Substitutions in a minibinder against a bacterial DUF4440 protein

The target is a bacterial DUF4440 domain-containing protein.

Target sequence: MEISIQTQEIESLEKQLIEAIKKSDIPFLESVIHEDLRFIAPNGLIVTKEMDLDSHKNKTMLVESIVSKLEEIQIINDTAIVLIVYDTKGTMLGNPIEGRFRYLRVWKQFSNGYQIIAGSCIKIES

Starting binder: SMSEEELEEKLNEVLKEVIKEFQSGNIPSQEEIEDMIRAKGIDPNDKTPVAKEYYNAFALLINF

Predicted structure:
């Protein structure tokens, strides 16, 4: 099993994740989100894999655009810590919403690929 | 009691308030959102499909 992660692989996954979010690509999201994911949202809510996937399946939120700036990727053995900023626009049940957010995302290498095991997001000034 | 149409209208008013606070940098807590819901005369644990749709939106507002 390869225990070393290449930065380019994580960069590619982060780009694919953005497209998957915009397209509500459930198969991709299923493949990259770990079953035991814990994600802390800006309002303090703890988001699980089921909650995240349900948001895309129900089309409660529609993400129309994301402009991203990768701030940092830190590789620690089989783990990658990503800091990335999104400028996001979309709708929430038909109501326009936009914001700038800083994500901390933790990827872990498993035998069958990389999966997101933890993360958090804060809203920042734009 | 409250019709489905009235319930949806009031919950959408809460959602607009939440979005406004969110975009200004003031992230409402879950309890604050529930208080806004109660202020409209709505049970934050209402199980009707319309209410559940909006409660899901509140929970995932900032997870995009």
């Amino acid at each position: 099993m390869e225990i070393s992660i290449q930065t380019q692989e994580i960069e590619s996954l982060e780009k694919q994740l953005i497209e998957a979010i915009k397209k509500s690509d459930i198969p991709f999201l299923e493949s990259v989100i770990h079953e035991d994911l814990r994600f802390i949202a800006p309002n303090g809510l703890i988001v699980t894999k089921e909650m995240d996937l349900d948001s895309h399946k129900n089309k409660t939120m529609l993400v129309e655009s994301i402009v991203s700036k990768l701030e940092e990727i830190q590789i620690i053995n089989d783990t990658a810590i990503v800091l990335i900023v999104y400028d996001t626009k979309g709708t929430m049940l038909g109501n326009p919403i936009e914001g700038r957010f800083r994500y901390l995302r933790v990827w872990k290498q498993f035998s069958n690929g990389y999966q997101i095991i933890a993360g958090s997001c804060i809203k920042i000034e734009s | 009691s409250m019709s489905e149409e009235e319930l949806e209208e009031k919950l959408n008013e809460v959602l607009k308030e939440v979005i406004k606070e969110f975009q200004s940098g003031n992230i409402p807590s879950q309890e604050e959102i529930e208080d806004m819901i109660r202020a409209k005369g709505i049970d934050p644990n209402d199980k009707t499909p319309v209410a559940k749709e909006y409660y899901n939106a509140f929970a995932l507002l900032i997870n995009f």

Every structure and binding change here is computed rather than measured, reflecting how a prediction model rates each variant's interface.

Problem. How does the binder substitution P28T compare with the starting design, the first reference?

Solution. It scores about level, so the reference stays. The loop proline only grazes target N43, and threonine makes no lasting contact, so little seems to be at stake here.

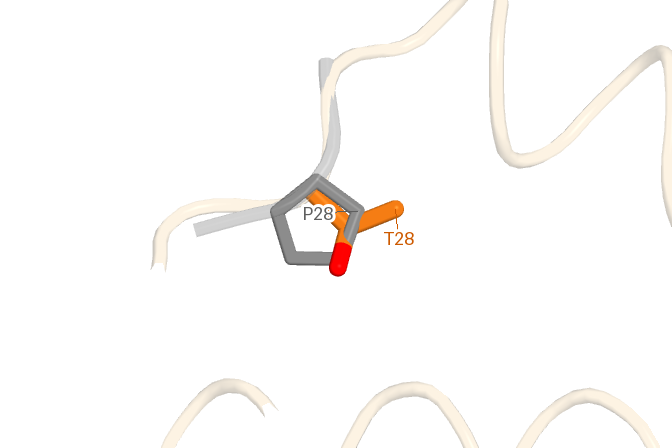
P28T with the old binder overlaid on the new pose and no target residue near enough to draw; close-ups show old side chains gray, new ones orange and target residues blue. Dashes in these pictures mark polar contacts in a single prediction; the text counts only contacts that most of the models share.

Problem. What does F64L do at the binder's C-terminus?

Solution. The candidate roughly ties the reference and is not kept. Phenylalanine rests against target M61, T88 and F101, with a backbone hydrogen bond to Y103. Leucine keeps T88 and F101, trades M61 for V63 and loses the bond. A smaller hydrophobic group apparently serves about as well.

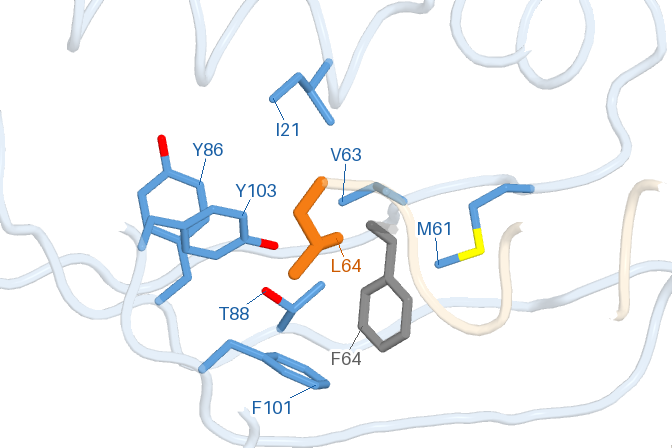
F64L among target M61, V63, T88, F101 and Y103.

Problem. How does A57Q, in the binder's third helix, fare?

Solution. It scores below the reference. Alanine lies against target M92 and L93. Glutamine retains both and adds packing and a hydrogen bond with target T60, while binder I62 loses target A41. The extra contact does not pay, perhaps because the longer side chain crowds a close fit.

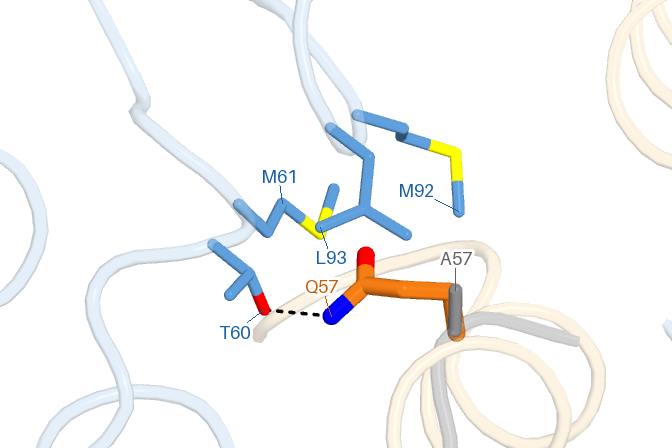
A57Q beside target T60, M92 and L93.

Problem. What follows from N63H in the binder's tail?

Solution. This candidate scores above the reference and replaces it. Asparagine touches target V47 and hydrogen-bonds to D52. Histidine does both and also reaches target F39. Its ring plausibly suits a spot where an aromatic residue lies near an acidic one.

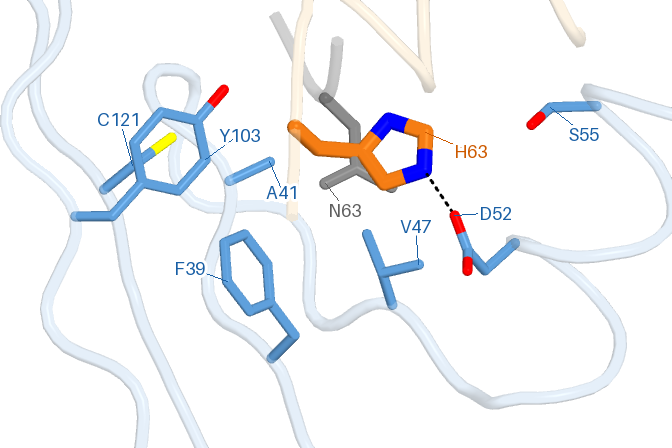
N63H with target F39, V47 and D52.

Problem. With H63 in place, how does A57W+A59L compare?

Solution. The pair falls far below the reference. Tryptophan keeps target M92 but trades L93 for T60. Position 59 gives up a backbone hydrogen bond to target N43 for leucine contact with L45, and binder H63 leaves target V47. Crowding at 57 would fit the glutamine result, though either substitution could be responsible.

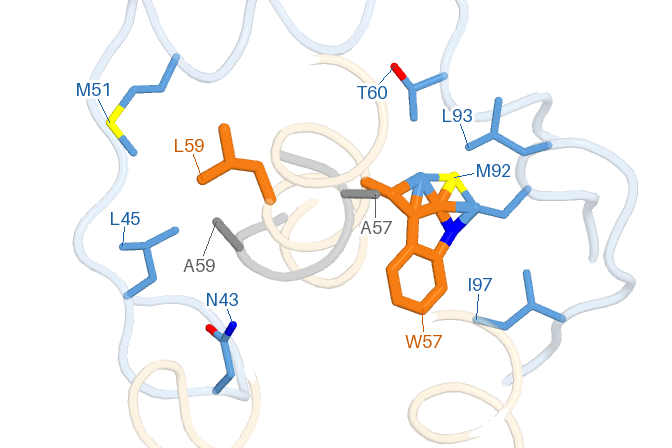
A57W+A59L near target N43, L45, T60, M92 and L93.

Problem. Where does A57V+F64Y land?

Solution. It scores below the reference. Valine adds target T60 to alanine's M92 and L93. Binder F64 sits against target I21 in this reference, and tyrosine keeps that contact while adding D52. No lost partner explains the drop, and the two effects cannot be separated, but again a candidate with a larger residue at 57 does worse.

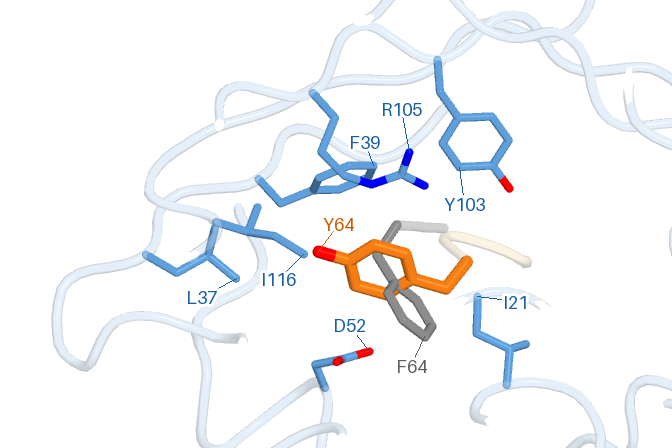
F64Y, with target I21 and D52 among its neighbours.

Problem. What is the effect of F22H+E53L?

Solution. The candidate scores far below the reference. In the first helix, histidine keeps phenylalanine's partners, target I97, F101 and K123, but offers them a more polar ring. In the third, position 53 switches from target L93 to N58. Binder Q23 also loses its hydrogen bond to the backbone of target E98. Weaker hydrophobic packing at either site could contribute.

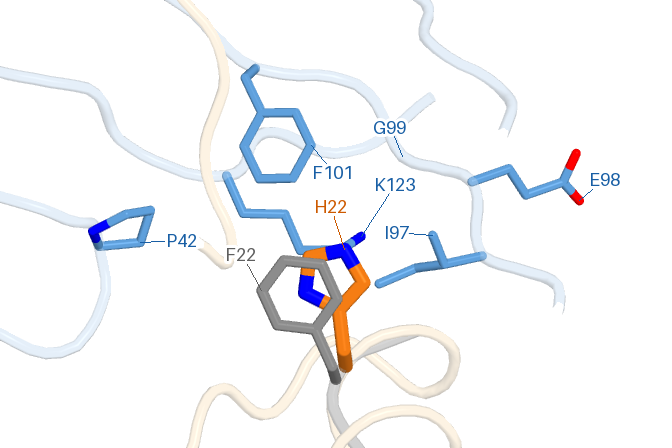
F22H against target I97, F101 and K123.

Problem. How does the binder respond to I19V+H63S?

Solution. Its score drops below the reference. Valine, in the first helix, holds target I97 but no longer reaches N95. Serine forfeits histidine's contacts with target F39, V47 and D52, leaving a backbone hydrogen bond to Y103. Both side chains shrink and shed partners, so both may share the cost.

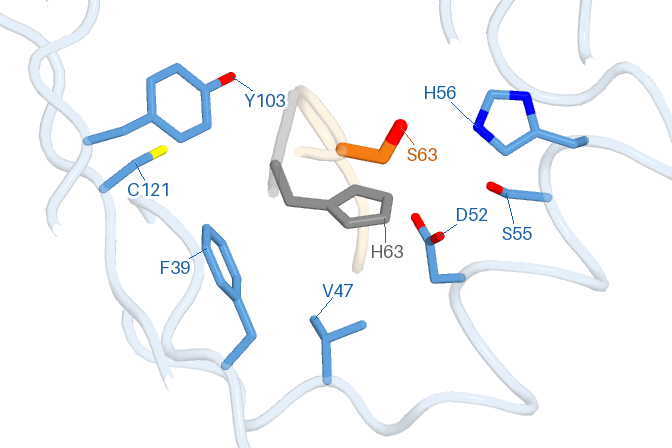
H63S near target F39, V47, D52 and Y103.

Problem. What happens with I62Y+F64Q in the tail?

Solution. This pair ends up below the reference. Isoleucine touches target M61, I97 and F101, whereas tyrosine keeps only F101, moving to A41, P42 and V47 with a backbone hydrogen bond to Y103. Position 64 shifts from target I21 to Y103. Bulk at 62 or polarity at 64 may seat the tail less well.

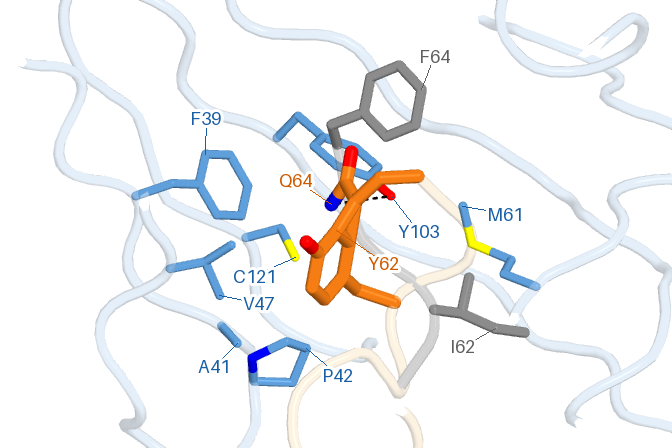
I62Y+F64Q near target A41, P42, V47, M61 and Y103, with the old binder overlaid on the new pose.

Problem. How does I27T+L60M measure up?

Solution. It scores below the reference. Isoleucine, in the loop after the first helix, covers target P42 and N43, while threonine reaches only N43. Methionine keeps leucine's partners in the third helix, target V47 and S55. Losing nonpolar contact with the proline is a plausible cause, although neither substitution is tested alone.

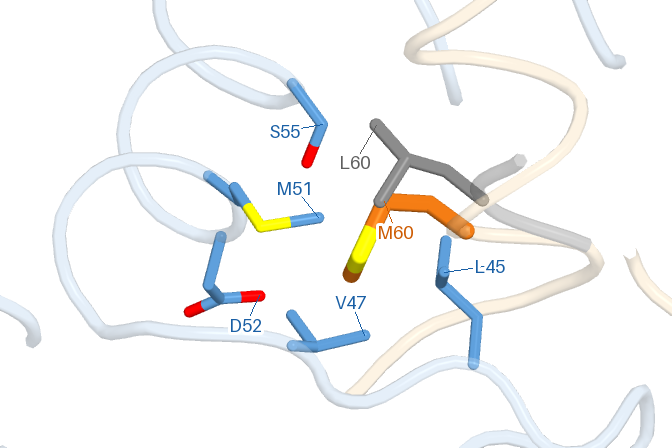
L60M beside target V47 and S55.

Problem. What does F22M do on its own?

Solution. The score falls below the reference. Methionine loses target I97 and F101 and only brushes K123. It is hydrophobic but flexible, and this patch of strand seems to prefer a broad, flat, nonpolar ring, which also fits the histidine result.

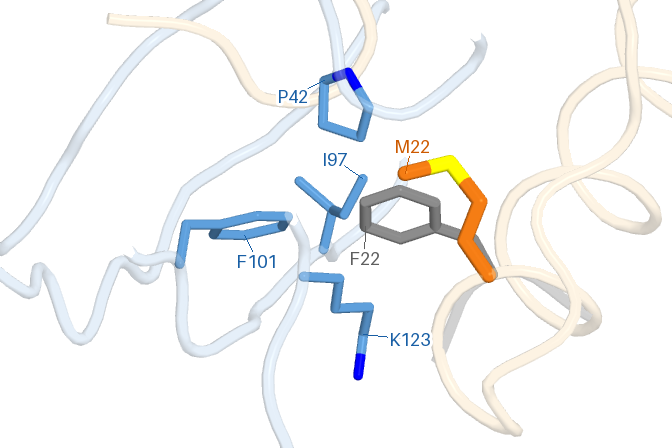
F22M with target I97, F101 and K123.

Problem. How does L15K, in the first helix, turn out?

Solution. It lands far below the reference. Leucine nestles against target M92 and L93. Lysine keeps L93 and hydrogen-bonds to its backbone and to N95, but loses M92. Binder N12 and K16 also lose target N95, and binder I19 trades target I97 for M92. The new bonds probably cannot offset a charge in this hydrophobic patch and the disruption around it.

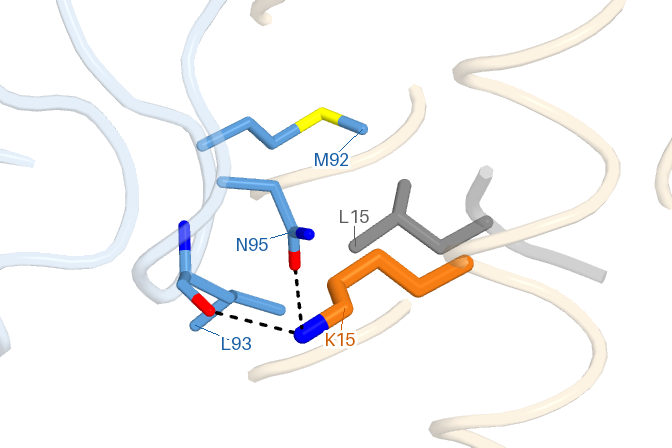
L15K at target M92, L93 and N95.

Problem. What comes of Y54E+L60W in the third helix?

Solution. The candidate scores far below the reference. Glutamate still meets target L93, but with a charged chain instead of an aromatic ring. Tryptophan adds target M51 to V47 and S55, while binder H63 loses target V47 and binder Q23 loses its bond to target E98. Poorer cover of L93, excess bulk at 60 or both could be the cause.

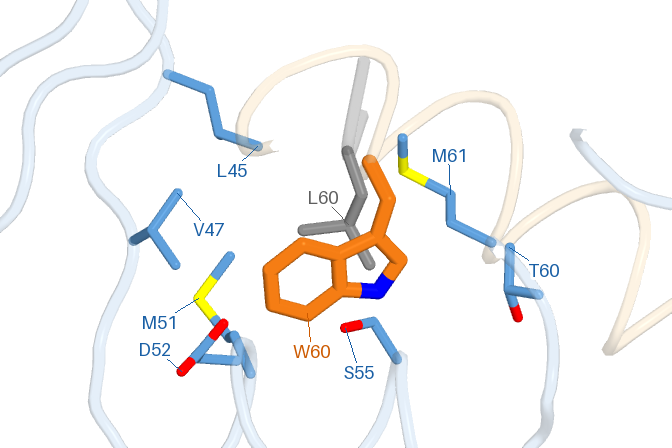
L60W among target V47, M51 and S55.

Problem. How does L15I compare with the reference?

Solution. It scores below it. Both isomers touch target M92 and L93, so their partners do not explain the result. Binder Q23 does lose its bond to target E98. Isoleucine branches closer to the backbone, and leucine's shape may matter as well as its hydrophobicity.

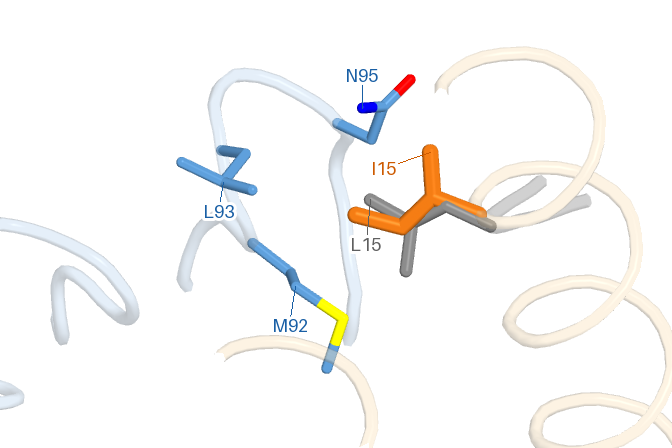
L15I at target M92, L93 and N95.

Problem. What is the outcome of I62G?

Solution. The candidate scores above the reference and takes over, carrying H63 and G62. Isoleucine's packing with target M61, I97 and F101 gives way to glancing contacts with P42, M61, M92, F101 and C121. Binder F64, however, now reaches target F101. Glycine may supply the room and flexibility for that ring to settle, which tyrosine at 62 would not.

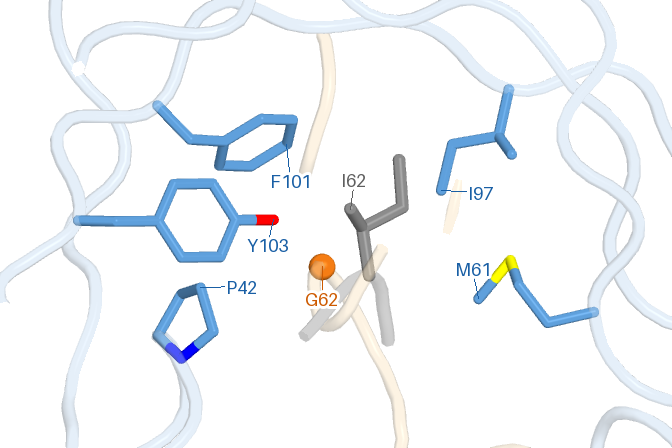
I62G near target P42, M61, I97 and F101.

Problem. On that background, how does N56L+L60I fare?

Solution. It scores above the reference and is carried forward. Asparagine has no stable partner, whereas leucine lies against target M51, D54, S55 and T60. Position 60 moves from target S55 to the hydrophobic V47, M61 and M92, though binder L61 loses M92. Broader nonpolar packing by the third helix is the likely benefit, and the credit belongs to the pair.

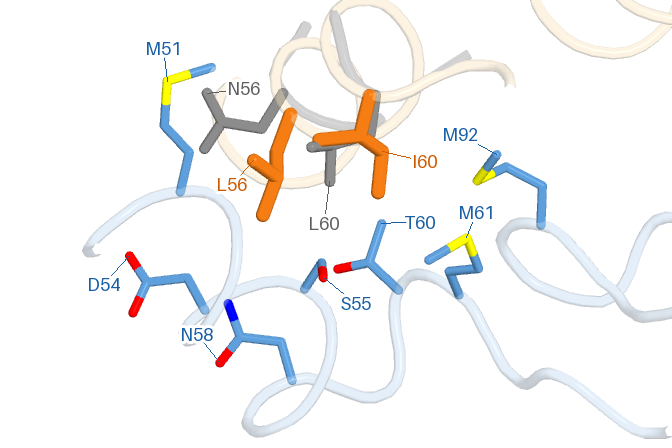
N56L+L60I among target M51, D54, S55, T60, M61 and M92.

Problem. What does Y54I do to this reference?

Solution. The score sinks far below it. Tyrosine lies against target L93, which isoleucine scarcely reaches. Binder N12 also loses its hydrogen bond to target N95, and binder I60 loses target M61. Together with the glutamate candidate, this suggests that the large ring both covers L93 and helps position the surrounding interface.

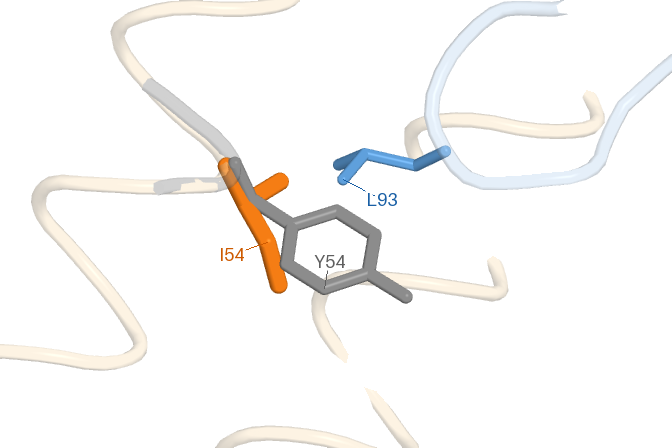
Y54I beside target L93.

The best design overall carries N56L+L60I+I62G+N63H. It scores far above the starting design, and its predicted interface is confident.

Final binder: SMSEEELEEKLNEVLKEVIKEFQSGNIPSQEEIEDMIRAKGIDPNDKTPVAKEYYLAFAILGHF

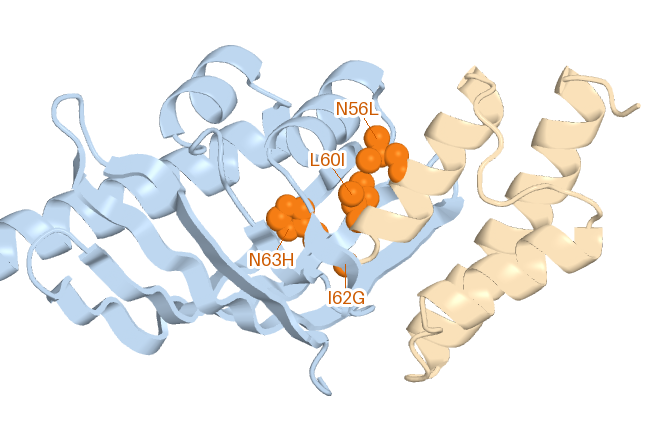
The whole final complex, with the target pale blue, the binder pale orange and side chains that differ from the start as orange spheres.

The predictions favor a binder that covers the target's hydrophobic stretch from M92 to F101 with well-fitted side chains. Binder L15, Y54 and a small A57 surround target L93. The nonpolar ring of binder F22 lies across target I97, F101 and K123, while binder N12, K16 and I19 meet target N95, and binder I27 covers target P42.

Toward the C-terminus, they favor medium aliphatic residues at binder 56 and 60, facing target M51, V47, M61 and M92. They also favor glycine at 62 and histidine at 63, which combines ring contact with target F39 and a hydrogen bond to D52. Binder 64 suits a hydrophobic group near target T88 and F101, with phenylalanine and leucine about equal in the starting background.

The predictions argue against charge or altered branching at binder 15, replacing the rings at 22 and 54, and enlarging 57. Evidence from pairs alone also cautions against shrinking 19, 27 or 63, or placing large rings at 60 or 62. Added hydrogen bonds do not by themselves improve predicted binding when the packing around them suffers.